# A minibinder at the surface of a Stellate protein

An arginine sat on a helix in the binding site, offering both a charged tip to pair with and a long stalk to lean against. It belonged to our target, the Stellate protein CG33237 of Drosophila melanogaster, and facing it was a 74-residue minibinder of three helices.

The target sequence: MSSSQNNNSSWIDWFLGIKGNQFLCRVPTDYVQDTFNQMGLEYFSEILDVILKPVIDSSSGLLYGDEKKWYGMIHARYIRSERGLIAMHRKYMRGDFGSCPNISCDRQNTLPVGLSAVWGKSTVKIHCPRCKSNFHPKSDTQLDGAMFGPSFPDIFFSLLPNLTSPLDDPRT

The starting binder: SLEELLELAKKFFEAWKKAFEAKDEEEKEEAIEKAEYYMAQIAIEINNLFLLNKKKITEKEFEELKKKIKEKYQ

This is the structural model for those sequences.
């Protein structure tokens, strides 16, 4: 993600382009707009306009710290959905989240995990499915772990065969 | 089952409501952790019923299910 694309993107595209935010996947606009996906989130409708609209001044989305938190909460929901699991599976297979630092795990690709669902408790960690341990990522990411939550790797790996199975094959 | 999914959705939204209404930080954090637990159970149930059987469930049928969940929660 380099300089020229930031001037023509939505807040989401701008946010995902920040160095260190590469663990996040893009939550589709229609997912964010679906009121079912917003249920239980107070004041989300007020943030929605900011998140979905073009960034006129790209100097700082960080001036509005609430957008980051709300995007993180909806992101945690999204990655557990069918579409989000597929998106995260693609990123996982590319190695986007790094590999296990345990030398006996032979560079096993990892998955992001939050140690808590509570915002502000800890930064994102990487989970190795081989040794079942969590580690600090080697990248300079400082994402809140609540953007992923503690149950995400268990859900992802329990469904991994289905993500690579004939369900993605358009046989009729 | 569909009935299990509806009950989980109700518990999920009740936990989030408690989190936003909580005046005590410990009570708020406990409610958020409960909401995460139910969100995980919902994801597992949805994927067991719909991801594995998505050829049987159309997008229209899924939207109708979401509407039923919202009506039961309210």
């Amino acid at each position: 993600m380099s300089s020229s694309q930031n001037n023509n993107s939505s807040w989401i595209d701008w946010f995902l382009g920040i160095k260190g935010n590469q663990f996040l996947c893009r939550v589709p606009t229609d997912y964010v707009q679906d009121t079912f996906n917003q249920m239980g989130l107070e004041y989300f409708s007020e943030i929605l306009d900011v998140i979905l609209k073009p960034v006129i001044d790209s100097s700082s989305g960080l001036l509005y710290g609430d957008e980051k938190k709300w995007y993180g909460m909806i992101h945690a929901r999204y990655i557990r959905s069918e579409r989000g699991l597929i998106a995260m599976h693609r990123k996982y297979m590319r190695g986007d989240f790094g590999s296990c630092p345990n030398i006996s795990c032979d560079r096993q690709n990892t998955l992001p995990v939050g140690l808590s669902a509570v915002w502000g408790k800890s930064t994102v960690k990487i989970h190795c499915p081989r040794c079942k341990s969590n580690f600090h990522p080697k990248s300079d990411t400082q994402l809140d772990g609540a953007m992923f939550g503690p149950s995400f790797p268990d859900i992802f790996f329990s469904l991994l065969p289905n993500l690579t199975s004939p369900l993605d094959d358009p046989r009729t | 089952s569909l009935e299990e999914l509806l009950e989980l959705a109700k518990k999920f939204f009740e936990a989030w409501k408690k989190a936003f209404e909580a005046k005590d930080e410990e009570e708020k954090e406990e409610a958020i952790e409960k909401a995460e637990y139910y969100m995980a159970q919902i994801a597992i149930e949805i994927n067991n019923l719909f991801l594995l059987n998505k050829k049987k469930i159309t997008e229209k049928e899924f939207e109708e299910l979401k509407k039923k969940i919202k009506e039961k929660y309210q």

Every structure here was modeled, so take each effect on binding as a prediction rather than a measurement. Each mutant was made from the best design so far, the template, and compared with it.

## Helix 1 beside the target's Glu42

The first mutant was F20K, and its predicted effect on binding was strongly favorable. Phe20, on the binder's first helix, had rested against the target's Glu42, an aromatic ring beside a negative charge. Lysine kept that contact and added a salt bridge, which probably explained the gain. Nearby, the binder's Phe12 left the target's Arg77 for its Met39 and Gly40. This mutant became the template.

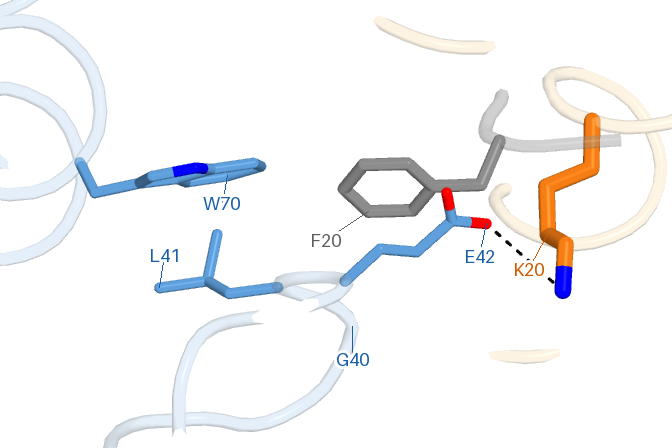
Here is F20K with the old side chain in gray, the new one in orange, and the target's Gly40, Leu41, Glu42 and Trp70 in blue. Here and below, any dashes link polar atoms that lie close in one sampled model; the text counts only contacts that most of the models share.

## Helix 2 and the loop beyond it

Carrying A40G, the binder was expected to attach less firmly. Its Ala40, midway along helix 2, had only grazed the target's Arg80, Ser151 and Ile155, and glycine no longer reached the serine. So little contact was at stake that the cost may have lain partly in the backbone, since flexible glycine tends to destabilize a helix. Alanine stayed.

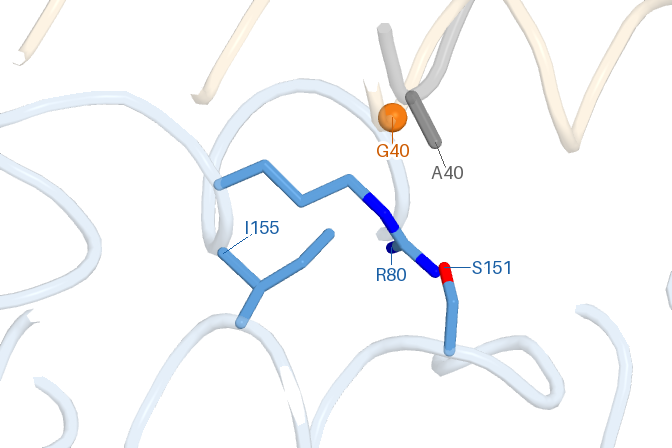
Here is A40G beside the target's Arg80, Ser151 and Ile155.

With K54H, the modeled complex seemed more loosely bound. Lys54, in the binder's loop after helix 2, had brushed the target's Asn162, whereas histidine found no lasting partner. The salt bridge from the binder's Lys20 to the target's Glu42 also disappeared. That may have mattered, though the contacts did not show how a loop mutation caused it. The template was unchanged.

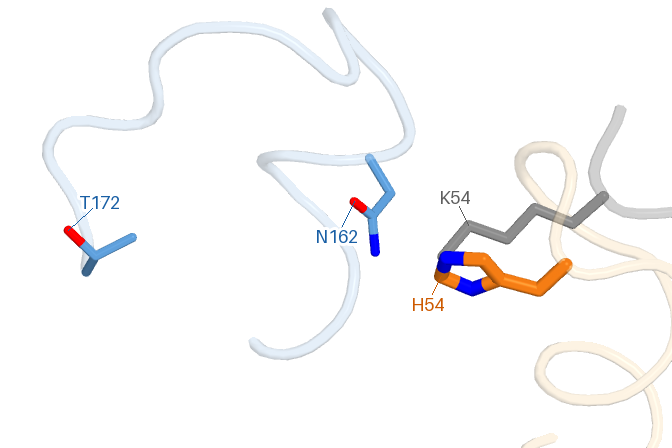
This view shows K54H with the target's Asn162 and Thr172.

## Helices 2 and 3 across the site

Next came L51D/K66R, which was predicted to underperform the template by a wide margin. Leu51, at the end of the binder's helix 2, had lain against the target's Glu82, and aspartate lost that contact. On helix 3, Arg66 did what the lysine had done, pairing with the target's Asp34 and touching its Phe36. Placing an acid near Glu82 looked the likelier problem, but neither mutation was tried alone. Both were dropped.

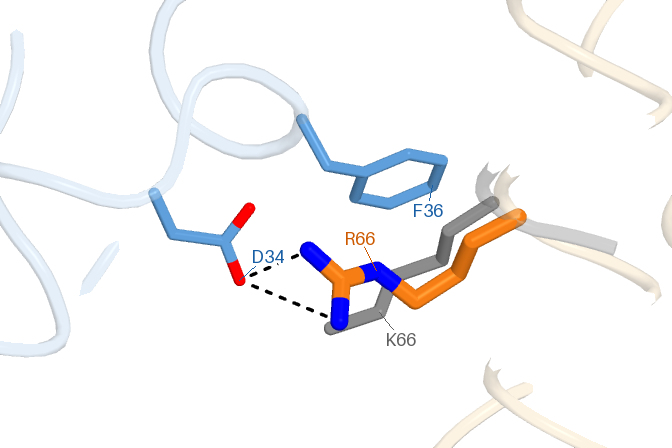
Here is K66R next to the target's Asp34 and Phe36.

For K70M, the computed effect on binding was favorable. Lys70, on the binder's helix 3, had hydrogen-bonded to the target's Thr35 and leaned on both that residue and Phe36. Methionine gave up the threonine and settled against the target's Phe36 and Met39. A flexible, uncharged side chain plausibly suited this greasy patch better. The binder's Leu52 also reached the target's Leu159, and K70M joined the template.

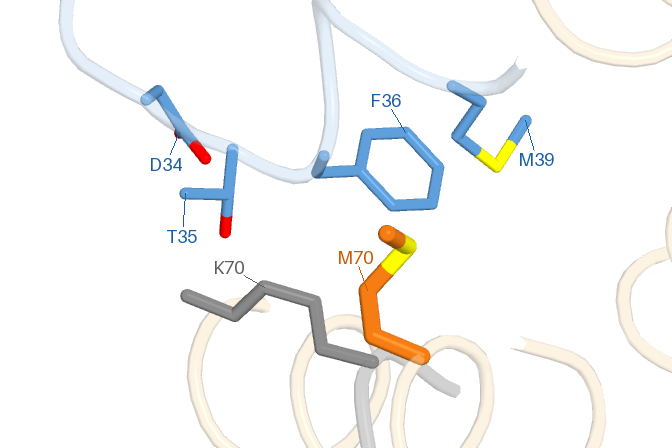
This view shows K70M with the target's Asp34, Thr35, Phe36 and Met39.

Carrying E36D/I44L, both on helix 2, the binder was expected to attach about as firmly as before. Its shorter Asp36 paired with the target's Arg80 in place of Arg77 and still touched Ala117. Its Leu44 kept the target's Ile155 and added Leu159. Meanwhile, the binder's Lys20 lost its salt bridge, and its Ala40 and Ala43 came away from the target's Arg80. Gains and losses perhaps canceled, and the template stood.

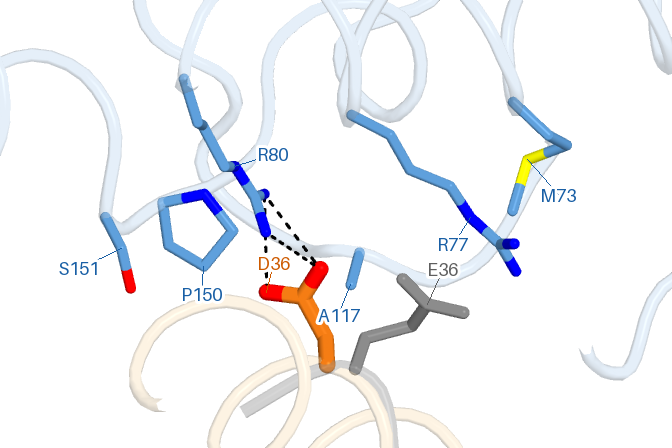
Here is E36D among the target's Met73, Arg77, Arg80, Ala117, Pro150 and Ser151.

With K20R/M39E, the predicted complex seemed more loosely bound. On the binder's helix 1, Arg20 preserved the bridge to the target's Glu42. On helix 2, the binder's Met39 had touched the target's own Met39 and Arg77; glutamate let go of the methionine and formed a salt bridge with the target's Arg80. The binder's Trp16 also lost its hydrogen bond to the backbone of the target's Gly40. The new charge pair may not have repaid these losses, though the two mutations could not be judged separately. Neither was kept.

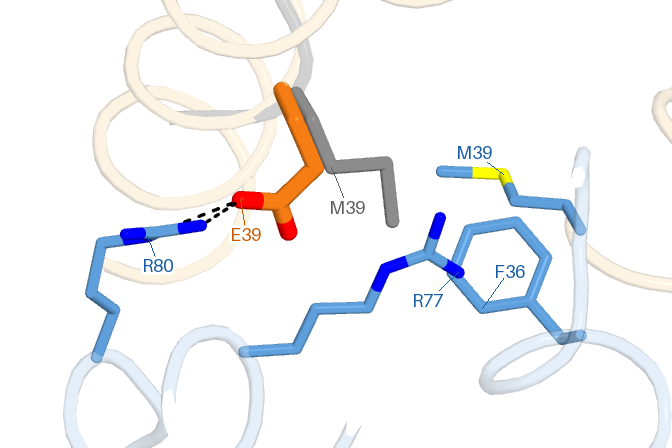
This view shows M39E with the target's Phe36, Met39, Arg77 and Arg80.

## The binder's margins and the target's Met39 loop

The mutant E14K/K54P was predicted to outperform the template. Neither binder position, 14 on helix 1 or 54 in the loop, held a stable contact with the target before or after, so the contacts left this result unexplained. Proline might have stiffened the loop, or the charge reversal might have helped from a distance. Both mutations went forward together.

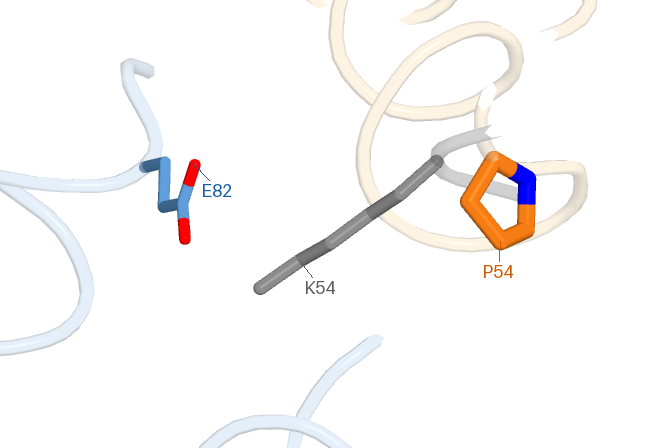
Here is K54P with the target's Glu82.

For F12N/K34E, the predicted effect on binding was unfavorable. Phe12, on the binder's helix 1, had covered the target's Met39 and Gly40, while the small, polar asparagine scarcely reached the methionine. The binder's Trp16 lost its hydrogen bond as well. Position 34, on the binder's helix 2, had no steady partner with either charge. That pointed toward the missing ring, without excluding the charge reversal, and the pair was set aside.

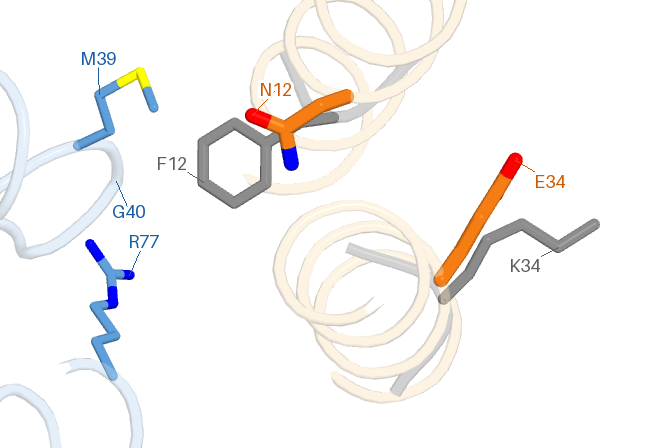
This view shows F12N/K34E with the target's Met39, Gly40 and Arg77.

## Helix 2 against the target's Ala117 and Val118

Carrying I32W, the binder was expected to attach with roughly equal firmness. Its Ile32 had sat on the target's Val118, and tryptophan held that contact while extending to the target's Met73. There was apparently room for a large ring but no clear reward for it, so isoleucine remained.

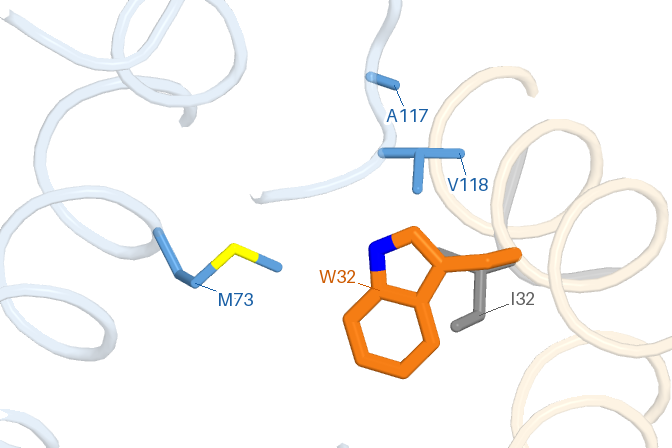
Here is I32W beside the target's Met73, Ala117 and Val118.

With E36D alone, the modeled complex seemed about as tightly bound as the template. Once again, the binder's acid switched from the target's Arg77 to Arg80 and stayed against Ala117. These neighboring arginines seemed to offer a partner to an acid of either length. The template kept its glutamate.

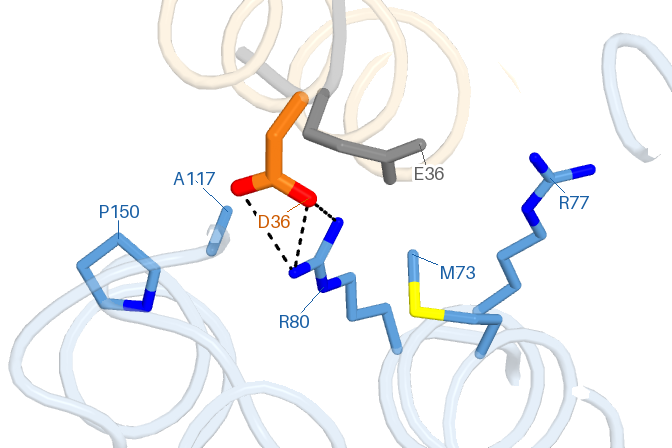
This view shows E36D with the target's Met73, Arg77, Arg80, Ala117 and Pro150.

## Around the target's Met39 and Arg80

The binder carrying F13I was predicted to underperform the template. On helix 1, isoleucine still touched the target's Met39, as phenylalanine had. Elsewhere, however, the binder's Met39 parted from that same methionine, and its Ala40 left the target's Arg80. A smaller, branched side chain may have supported the surrounding packing less well than a flat ring. The binder kept Phe13.

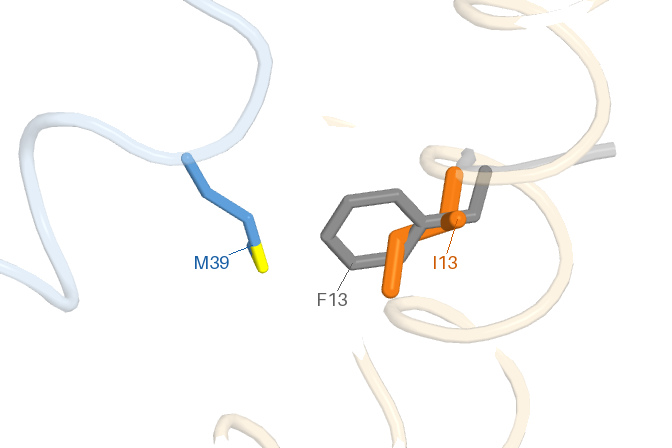
Here is F13I next to the target's Met39.

For A40Q, the computed effect on binding was strongly unfavorable. Glutamine, on helix 2, retained alanine's contact with the target's Arg80 and even added a hydrogen bond to Ser151. Yet along that helix, the binder's Glu29 left the target's Val118, its Glu33 lost a hydrogen bond to the target's Ser116, and its Glu36 lost the bridge to the target's Arg77. The extra bulk probably nudged the helix out of place. Alanine stayed, having fared better than both a smaller and a larger residue.

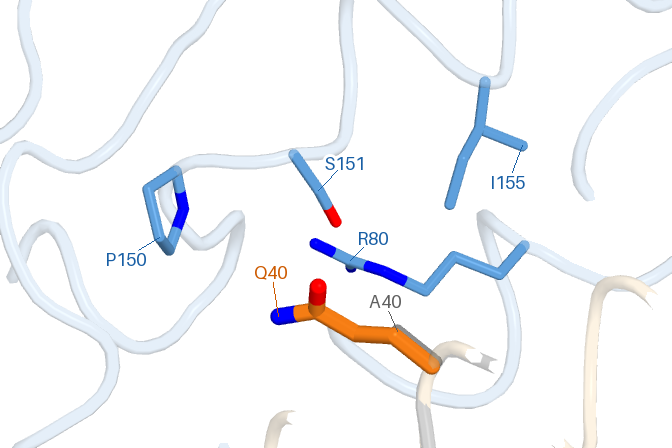
This view shows A40Q with the target's Arg80, Pro150, Ser151 and Ile155.

With F12R, the predicted complex seemed more loosely bound. Arginine still reached the target's Met39 but no longer covered Gly40. Along the binder's helix 1, Phe13 lost the target's Met39 and Trp16 lost its hydrogen bond to the target's backbone. Together with the earlier asparagine mutant, this suggested that a nonpolar ring helped seat the helix on the target's loop. The mutation was not kept.

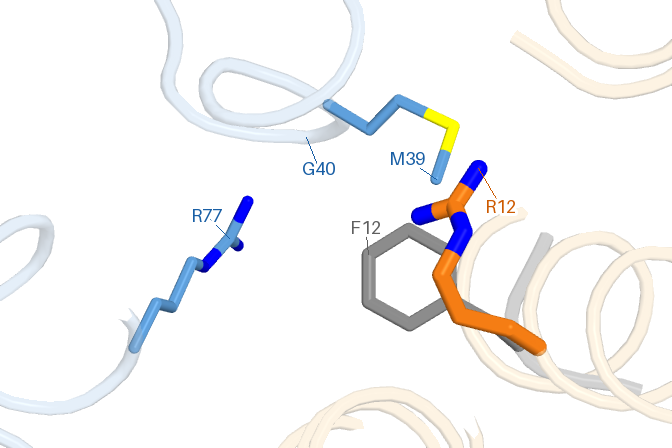
Here is F12R beside the target's Met39, Gly40 and Arg77.

## The whole interface

The best design carried E14K/F20K/K54P/K70M and was predicted to bind far better than the starting binder.

Its sequence: SLEELLELAKKFFKAWKKAKEAKDEEEKEEAIEKAEYYMAQIAIEINNLFLLNPKKITEKEFEELKKKIMEKYQ

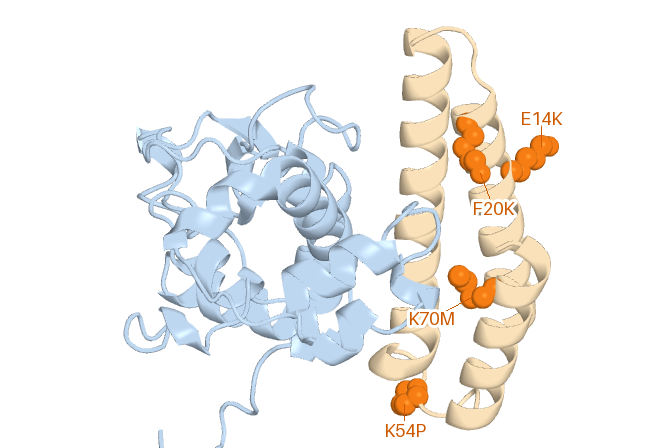
This is the whole final complex, with the target in pale blue, the binder in pale orange and the side chains that differ from the start as orange spheres.

So what did this target want? Around its Phe36, Met39 and Gly40, the predictions favored nonpolar binder side chains: phenylalanines at 12 and 13, methionine at 70 and, less certainly, methionine at 39. The binder's Trp16 added a hydrogen bond to the backbone there.

They also favored matched charges, above all lysine at binder position 20 opposite the target's Glu42. An acid of either length at binder position 36 served the target's Arg77 or Arg80, while the binder's Glu29 and Lys66 paired with the target's Lys121 and Asp34, respectively. Against the target's Arg80, the arginine we began with, the preferred residue at binder position 40 was a compact alanine. The binder's Lys14 and Pro54 were favored as a pair, for reasons that remained unclear.

The predictions argued against glycine or glutamine at binder position 40, polar replacements at 12, isoleucine at 13, histidine at 54 and, tentatively, acids at 39 and 51. In these models, a new hydrogen bond or salt bridge was no bargain when the surrounding contacts gave way.